# Shaping a minibinder for a DUF6950 protein

The binder covers a surface where helix meets strands on a DUF6950 domain-containing protein from Planctomycetia. Nonpolar side chains make up much of this patch, with charged and polar groups around them.

Target sequence: MQGNRKPGWESLLGEYLHASASKPFAWGSHDCALYAATWVLLATGSDHVSRWKGDYATEFGARRAMIDRGFETVEDIADHHLEEKPVTVAMRGDLVLHPQGALGICNGLFSHFVTPQGLCVEETLACLKAWGV

Starting binder sequence: NEEEVKKFIRKTLREYKKIQSEVMELEDSEDATKEEFEKLFEKLMKLRKRHKKYADKFNKENPDNQEWKDLLGFIFAMIKRLIKRVEEAIKKN

Backbone model:
């Protein structure tokens, strides 16, 4: 499952980035991993959301759910489902890994994240990894 | 040009992060005053005004540049959410 986006994904990305900026952070519904996974679902139809959404409600619960499924980090989840690519060739709509470990969405030169502390923007080239969407 | 937009965005993000850090310090402090939050609120209102003025002009002059429009809009949302957070802190104190 990689790089095979639905037609019109550019408009979908803009709408998603805008709508997600209004949503409060919530473990198990709108956290960094589900933020990224929901975009993957919208862009490609690949559903990695339904297995996780609603299964936890706290940071501890999220960590527990990941361990129970064989993952240590959100990076491991992305590695399992998507093909890694160099950050230098990440394009709009690809996923990226923030230096502090959150998954986010590449928007070109800058990438977008949702975190418990709020919304975040980081230069894409400062990110640690990217995955093709 | 692209370098000018990047410079503007970097400046805005740097100022935002500094104010956000100060808000978090005040929220953790037992001695934080309403006046301290009000000073941060004023800084955020100035930041919001500057960002909105720039974004409105940029979007008017570049109506088809969706990448920058989306980024500028996301940053505006960031600023507004921090303002709301500070407003709530002022009301509690």
């Amino acid at each position: 499952m990689q790089g095979n986006r639905k037609p019109g994904w550019e408009s979908l990305l803009g709408e998603y980035l805008h709508a997600s900026a209004s949503k409060p952070f919530a473990w198990g519904s709108h956290d960094c991993a589900l933020y990224a996974a929901t975009w993957v679902l919208l862009a490609t139809g690949s559903d990695h959301v339904s297995r996780w959404k609603g299964d936890y409600a706290t940071e501890f619960g999220a960590r527990r759910a990941m361990i129970d499924r064989g993952f240590e980090t959100v990076e491991d989840i992305a590695d399992h489902h998507l093909e890694e690519k160099p950050v230098t060739v990440a394009m709009r709509g690809d996923l990226v890994l923030h230096p502090q470990g959150a998954l986010g969405i590449c928007n070109g030169l800058f990438s977008h994240f949702v975190t418990p502390q709020g919304l975040c923007v980081e230069e894409t080239l400062a990110c640690l990894k990217a995955w093709g969407v | 040009n692209e370098e000018e937009v990047k410079k503007f965005i970097r400046k805005t993000l740097r100022e935002y992060k500094k104010i956000q850090s100060e808000v978090m310090e005040l929220e953790d402090s037992e001695d934080a005053t309403k006046e301290e939050f009000e000073k941060l609120f004023e800084k955020l209102m100035k930041l919001r005004k500057r960002h909105k003025k720039y974004a409105d002009k940029f979007n008017k002059e570049n109506p088809d540049n969706q990448e920058w429009k989306d980024l500028l809009g996301f940053i505006f949302a960031m600023i507004k959410r921090l303002i709301k957070r500070v407003e709530e802190a002022i009301k509690k104190n």

The 93-residue minibinder meets the target through helices 1 and 3. Each variant is made from the best design so far, called the parent, and compared with it. All structures and binding changes come from a computational model's assessment of the interface, not from measurements.

## 1. R10V and R81Q

On helix 1, binder R10 forms a salt bridge with target E123. On helix 3, R81 hydrogen-bonds to the backbone of target A21 and K23 and rests against L119. What happens when both charges are removed?

Result: Predicted binding is essentially unchanged, and the parent stays. V10 only grazes target F110 and E123, while Q81 keeps the A21 bond and L119 contact. Neither charge appears essential, though opposing effects could cancel.

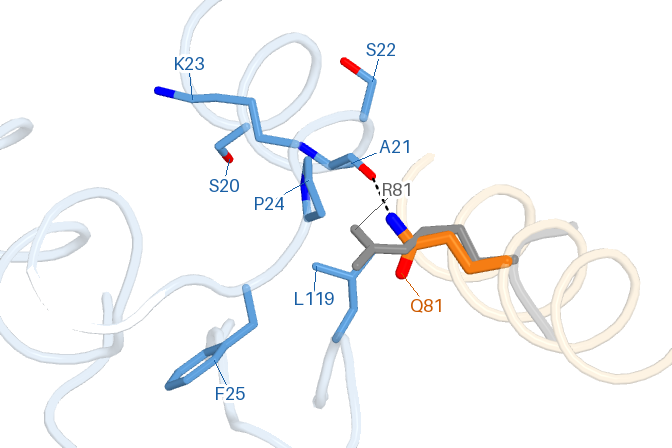
R81Q near target A21, K23 and L119, with the old side chain gray, the new one orange and target residues blue. In every panel, a dashed line is a polar contact in that particular model; only those that persist from model to model count as bonds in the text.

## 2. I9V

Binder I9, on helix 1, lies against target F110. Does trimming it by one carbon matter?

Result: Predicted binding is improved, and I9V is carried forward. V9 still meets target F110, so the contacts do not explain the gain. The smaller side chain may fit more comfortably beside the ring.

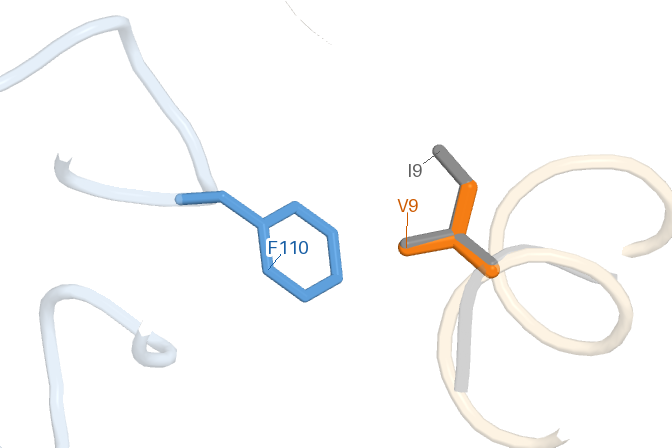
I9V beside target F110.

## 3. D70Y and M78F

On binder helix 3, D70 pairs with target R92, and M78 lies along target strand residues L119, C120 and V121. How do aromatic rings fare in their places?

Result: The predicted loss is large, and the binder cannot be placed reliably. Losing the salt bridge or replacing flexible methionine with a rigid ring could be responsible.

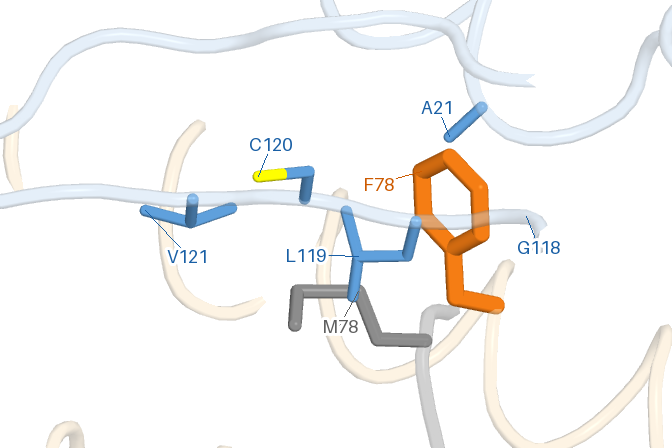
M78F with target L119, C120 and V121.

## 4. F74V

Binder F74, on helix 3, spans target A21 on the helix and H112, L119 and V121 on the strands. What does a compact valine do here?

Result: Predicted binding is reduced. V74 touches target L17, H112 and L119 but gives up A21 and V121. Binder D70 gains a hydrogen bond to target H18, while binder E67 loses its bonds to target N107 and L109. Valine probably fills the space between helix and strands less well.

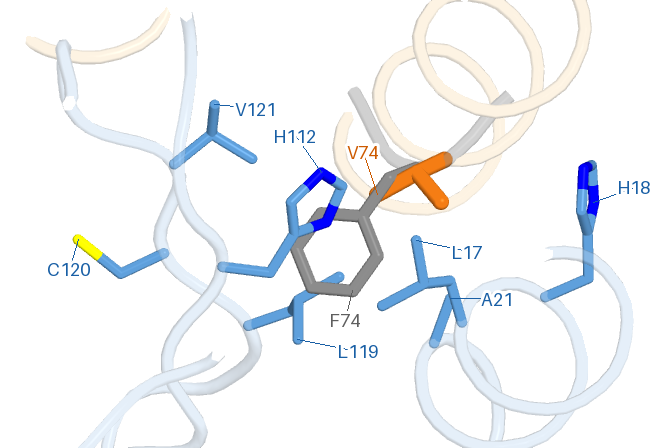
F74V among target L17, A21, H112, L119 and V121.

## 5. L13R, F74H and M78F

Binder L13, on helix 1, contacts target F110 and V121. F74 bridges the target's helix and strands, and M78 covers target L119 to V121. What follows when they become a charge, a polar ring and a nonpolar ring?

Result: Predicted binding falls sharply, with no dependable arrangement of the complex. Arginine may be costly against a nonpolar surface, but the mutations cannot be judged separately.

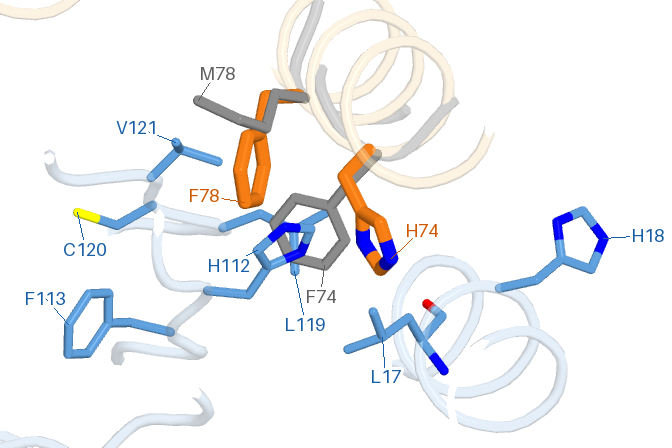
F74H and M78F, overlaid on the parent's pose, near target H112, L119 and V121.

## 6. L13Q, D70L and M78V

Binder L13 and M78 both touch target V121 and its nonpolar neighbours, while D70 pairs with target R92. What comes of making the first polar, the second shorter and the third nonpolar?

Result: This is a predicted loss. Binder Q13 and Y16 hydrogen-bond to the backbone of target V121, and binder I75 now touches that residue. However, L70 trades the salt bridge for contact with target G14, and V78 retains only L119. The new bonds seem not to repay the lost packing and charge pairing.

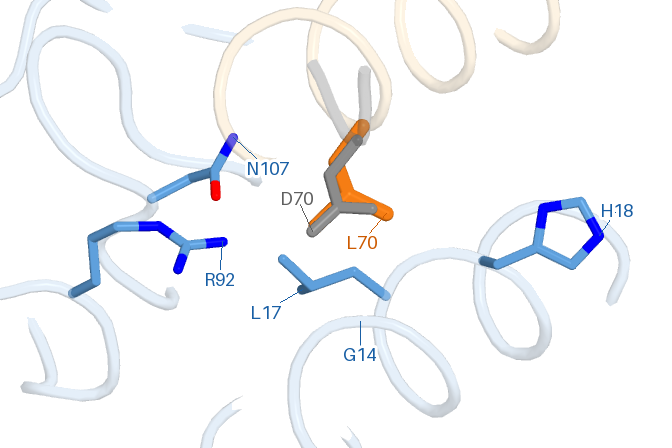
D70L near target G14 and R92.

## 7. L71I, F74Y and A77S

Along binder helix 3, L71 contacts target F110, H112 and V121, F74 sits between helix and strands, and A77 skims target A21 and L119. How much do three conservative mutations matter?

Result: They bring a large predicted loss. I71 keeps only target F110, Y74 retains phenylalanine's partners, and S77 makes no lasting contact. Binder E67 also loses its bond to target N107. Poorer packing at 71 is a plausible cause, as is burying tyrosine's hydroxyl without a partner.

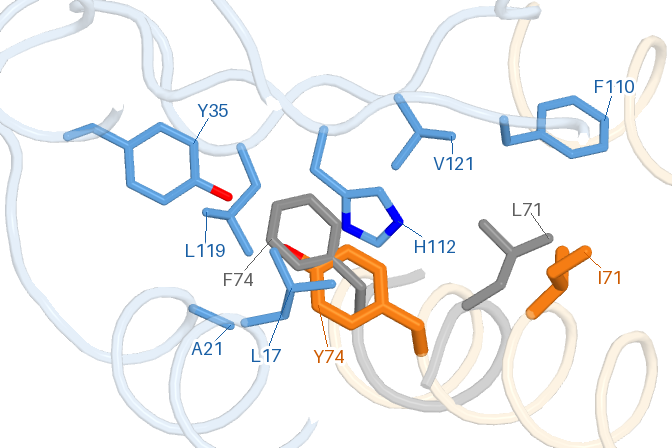
F74Y and L71I with target A21, F110, H112 and V121.

## 8. K6V, K80E and R81Q

Binder K6, on helix 1, leans on target F110. On helix 3, K80 has no regular target partner, and R81 bonds to the backbone of target A21 and K23. What is the effect of replacing all three positive charges?

Result: There is a predicted gain, and all three mutations join the parent. V6 contacts target F110, E80 stays free of the target, and Q81 keeps A21 and L119. The gain comes despite binder E67 losing its bond to target L109 and M78 losing target V121. Valine may suit F110 better, or less positive charge near target K23 may help, but no mutation is isolated.

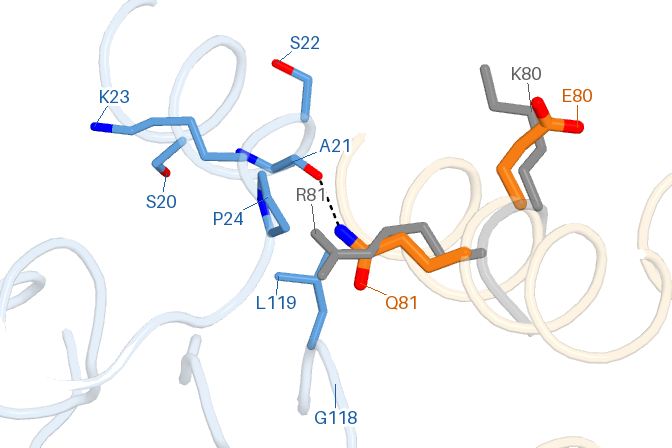
R81Q and K80E near target A21, K23 and L119.

## 9. D70S, F74I and I75E

On binder helix 3, D70 pairs with target R92, F74 contacts A21, H112, L119 and V121, and I75 brushes V121. How does this stretch respond to serine, isoleucine and glutamate?

Result: Predicted binding is greatly reduced. S70 makes only glancing contacts, I74 retains just target H112, and E75 finds no stable partner. Losing the salt bridge and central packing together probably loosens helix 3's hold.

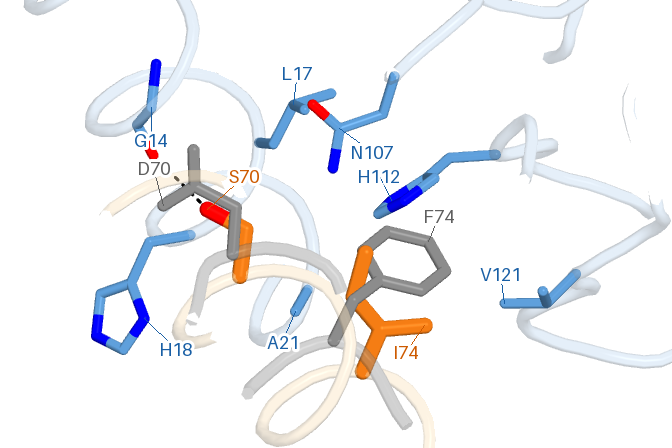
F74I and D70S with target G14, L17, N107 and H112.

## 10. V6Y, K11E and L71V

Binder V6 touches target F110, K11 on the same helix has no consistent contact, and L71 meets target F110, H112 and V121. What happens as position 6 grows, 11 reverses charge and 71 shrinks?

Result: The variant shows a predicted loss. Y6 contacts target L109 and F110 and hydrogen-bonds to E123, E11 remains unengaged, and V71 reaches only F110. As in variant 7, a beta-branched residue at 71 loses target H112 and V121, which may outweigh the additions.

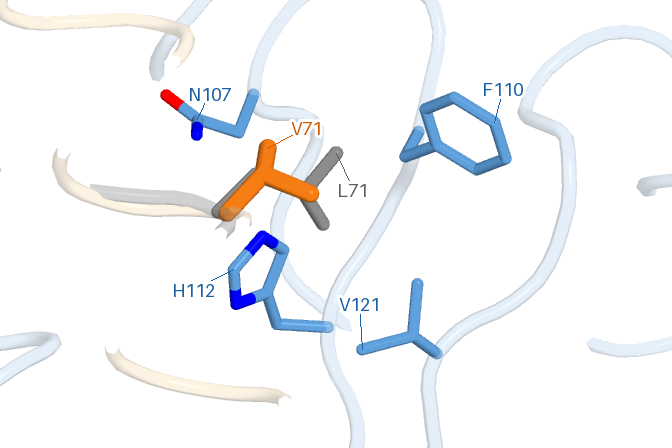
L71V beside target F110, H112 and V121.

## 11. L13W, L71V and M78W

Binder L13 and L71 share target F110 and V121, while M78 rests on target L119 and C120. How do two tryptophans combine with a smaller residue at 71?

Result: Predicted binding drops steeply, and the binder's placement is too uncertain to read contacts. The rings may crowd the target's strands, although L71V could also contribute.

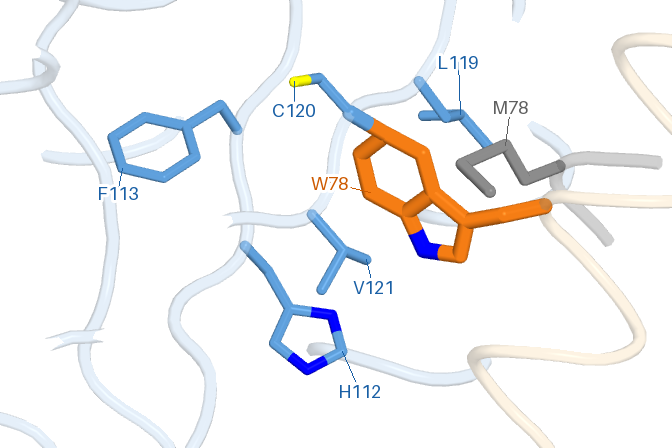
M78W with target H112, L119, C120 and V121.

## 12. E67N and F74I

Binder E67, on helix 3, lies against target R92 and bonds through its own backbone to N107. F74 contacts target A21, H112, L119 and V121. What do a short amide and a branched chain offer?

Result: Predicted binding is reduced. N67 hydrogen-bonds to target R92, but binder D70 loses its salt bridge there. I74 meets target L17, A21 and H112 while leaving L119 and V121, suggesting that it covers the strands less well than the ring.

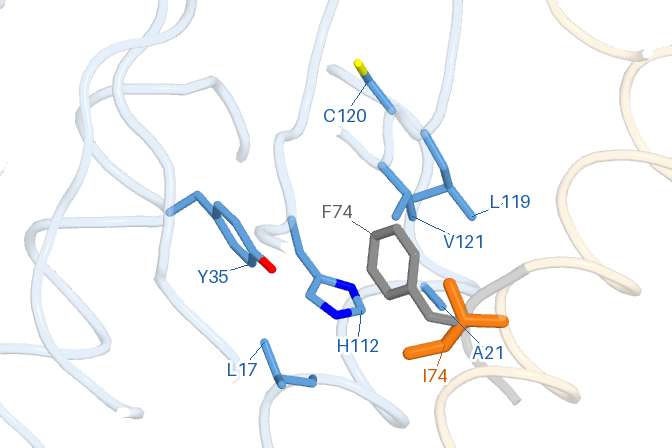
F74I among target L17, A21, H112, L119 and V121.

## 13. V9W, M24Q and F74M

On binder helix 1, V9 touches target F110 and M24 touches Q117, while F74 on helix 3 links target A21 to the strands. What if position 9 gains a ring, 24 turns polar and 74 becomes flexible?

Result: A large predicted loss follows. W9 scarcely reaches target F110, Q24 disengages, and M74 keeps the strands but loses A21. Binder E2, V6 and Q20 also lose contacts, so tryptophan's bulk may be unseating helix 1.

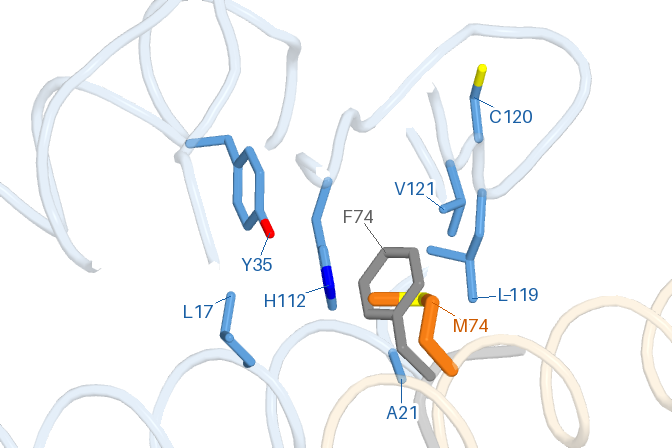
F74M near target A21, H112, L119 and V121.

## 14. Q20T and F74L

Binder Q20, on helix 1, hydrogen-bonds to the backbone of target Q117, and F74 contacts target A21, H112, L119 and V121. How do threonine and leucine compare?

Result: Predicted binding is much reduced. T20 has no persistent contact, and L74 holds only target L119 and V121. Binder M24 also leaves target Q117. Incomplete filling at 74 is again a likely contributor, perhaps compounded by release of the Q117 loop.

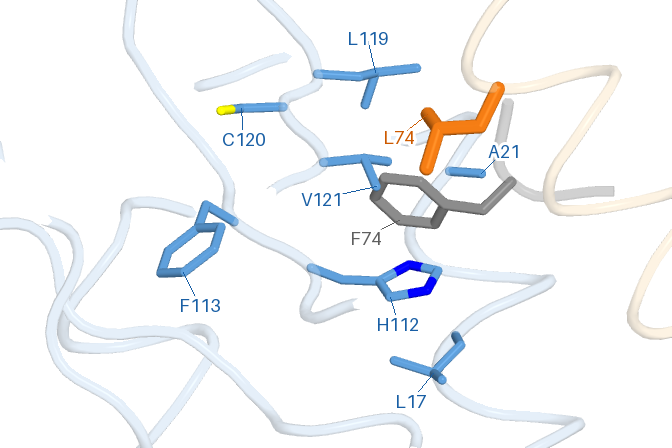
F74L with target A21, H112, L119 and V121.

## 15. Q20K and E67Q

Binder Q20 bonds to the backbone of target Q117, and E67 engages target R92 and N107. What happens at these loops when one side chain gains a positive charge and the other sheds a negative one?

Result: Predicted binding is improved, and both mutations are kept. K20 preserves the bond to target Q117 and also lies against it, though binder M24 loses that contact. Q67 retains its interactions and adds packing against target N107. Binder D70 now touches target L17, and Q81 bonds to the backbone of target L119. A closer fit at the loops may explain the pair's gain.

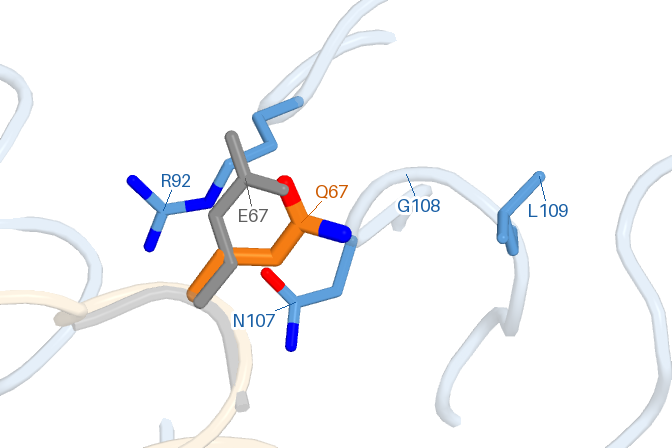
E67Q beside target R92 and N107.

## 16. K20S, F74W and Q81W

Binder K20 engages target Q117, F74 contacts target A21, H112, L119 and V121, and Q81 touches and bonds to target L119. What comes of shortening the first and placing tryptophan at the others?

Result: This is a predicted gain, and the variant becomes the parent. W74 keeps phenylalanine's partners, adds target L17, S20, Y35 and V114, and hydrogen-bonds to the C120 backbone. W81 bonds to the backbone of target A21 and lies against K23, P24 and L119. Binder positions 20 and 85 lose their bonds to target Q117. Tryptophan's broad ring and NH donor probably suit both sites, although the three mutations share the credit.

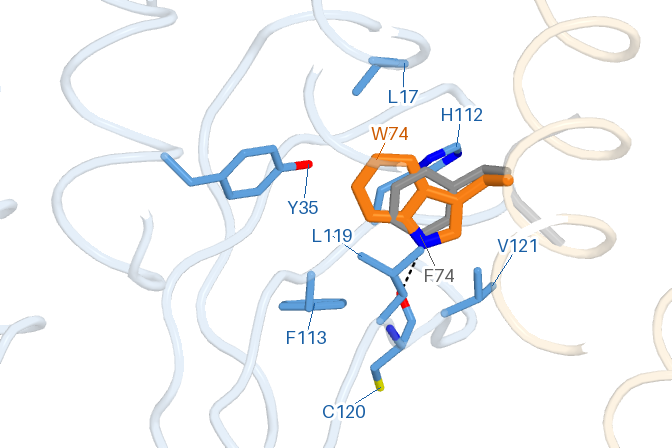
F74W among target L17, Y35, H112, L119 and C120.

## 17. V6F, L13F and W74T

Binder V6 and L13 contact target F110, with L13 also meeting V121, while W74 sits between the target's helix and strands. What if aromatic bulk moves from helix 3 to helix 1?

Result: The predicted loss is large, and the binder shifts position. F6 moves to target L109 and F13 extends to E122 and E123, but T74 touches only C120 and V121. New contacts with target H18 also appear. Together these additions apparently cannot replace tryptophan's packing, and the parent stays.

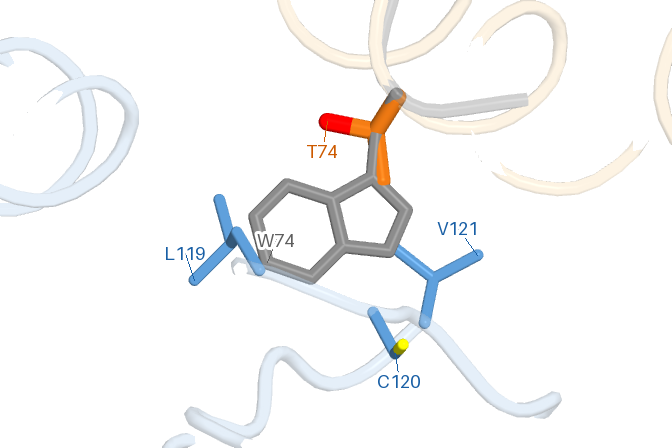
W74T near target L119, C120 and V121, with the parent overlaid on the variant's pose.

## What the target wants from a binder

The best design is variant 16, with a large predicted gain over the start and a confidently modelled interface. It carries K6V, I9V, Q20S, E67Q, F74W, K80E and R81W.

Final binder sequence: NEEEVVKFVRKTLREYKKISSEVMELEDSEDATKEEFEKLFEKLMKLRKRHKKYADKFNKENPDNQQWKDLLGWIFAMIEWLIKRVEEAIKKN

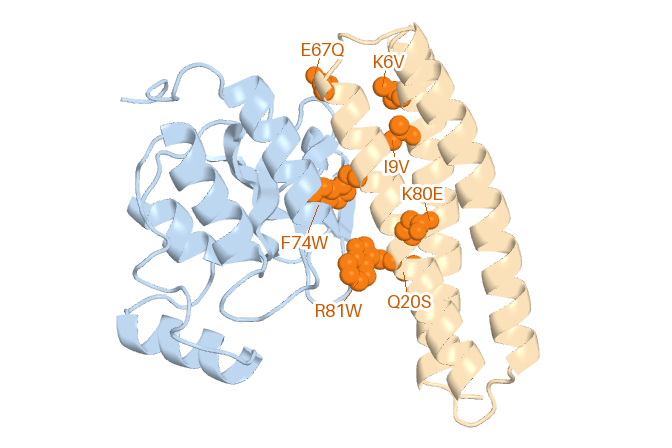
The final complex, with the target pale blue, the binder pale orange and side chains that differ from the start as orange spheres.

The predictions favor an interface centred on binder helix 3. Tryptophan at 74 spans the target's helix and strands and bonds to its backbone, while tryptophan at 81 covers target K23, P24 and L119. Leucine at 71 and flexible methionine at 78 pack along the strands. On binder helix 1, modest nonpolar residues, V6, V9 and L13, gather around target F110, joined by W68 from helix 3.

At the edges, the favored design pairs binder D70 with target R92 and sets Q67 against target N107. The salt bridge to target E123 and the bonds to Q117 appear more negotiable.

The predictions argue against smaller side chains at binder position 74, beta-branched residues at 71, rings at 9 or 78, polar or bulky residues at 13, and removal of D70. Apart from F74V, these warnings come from combined mutations, so they are patterns rather than isolated effects.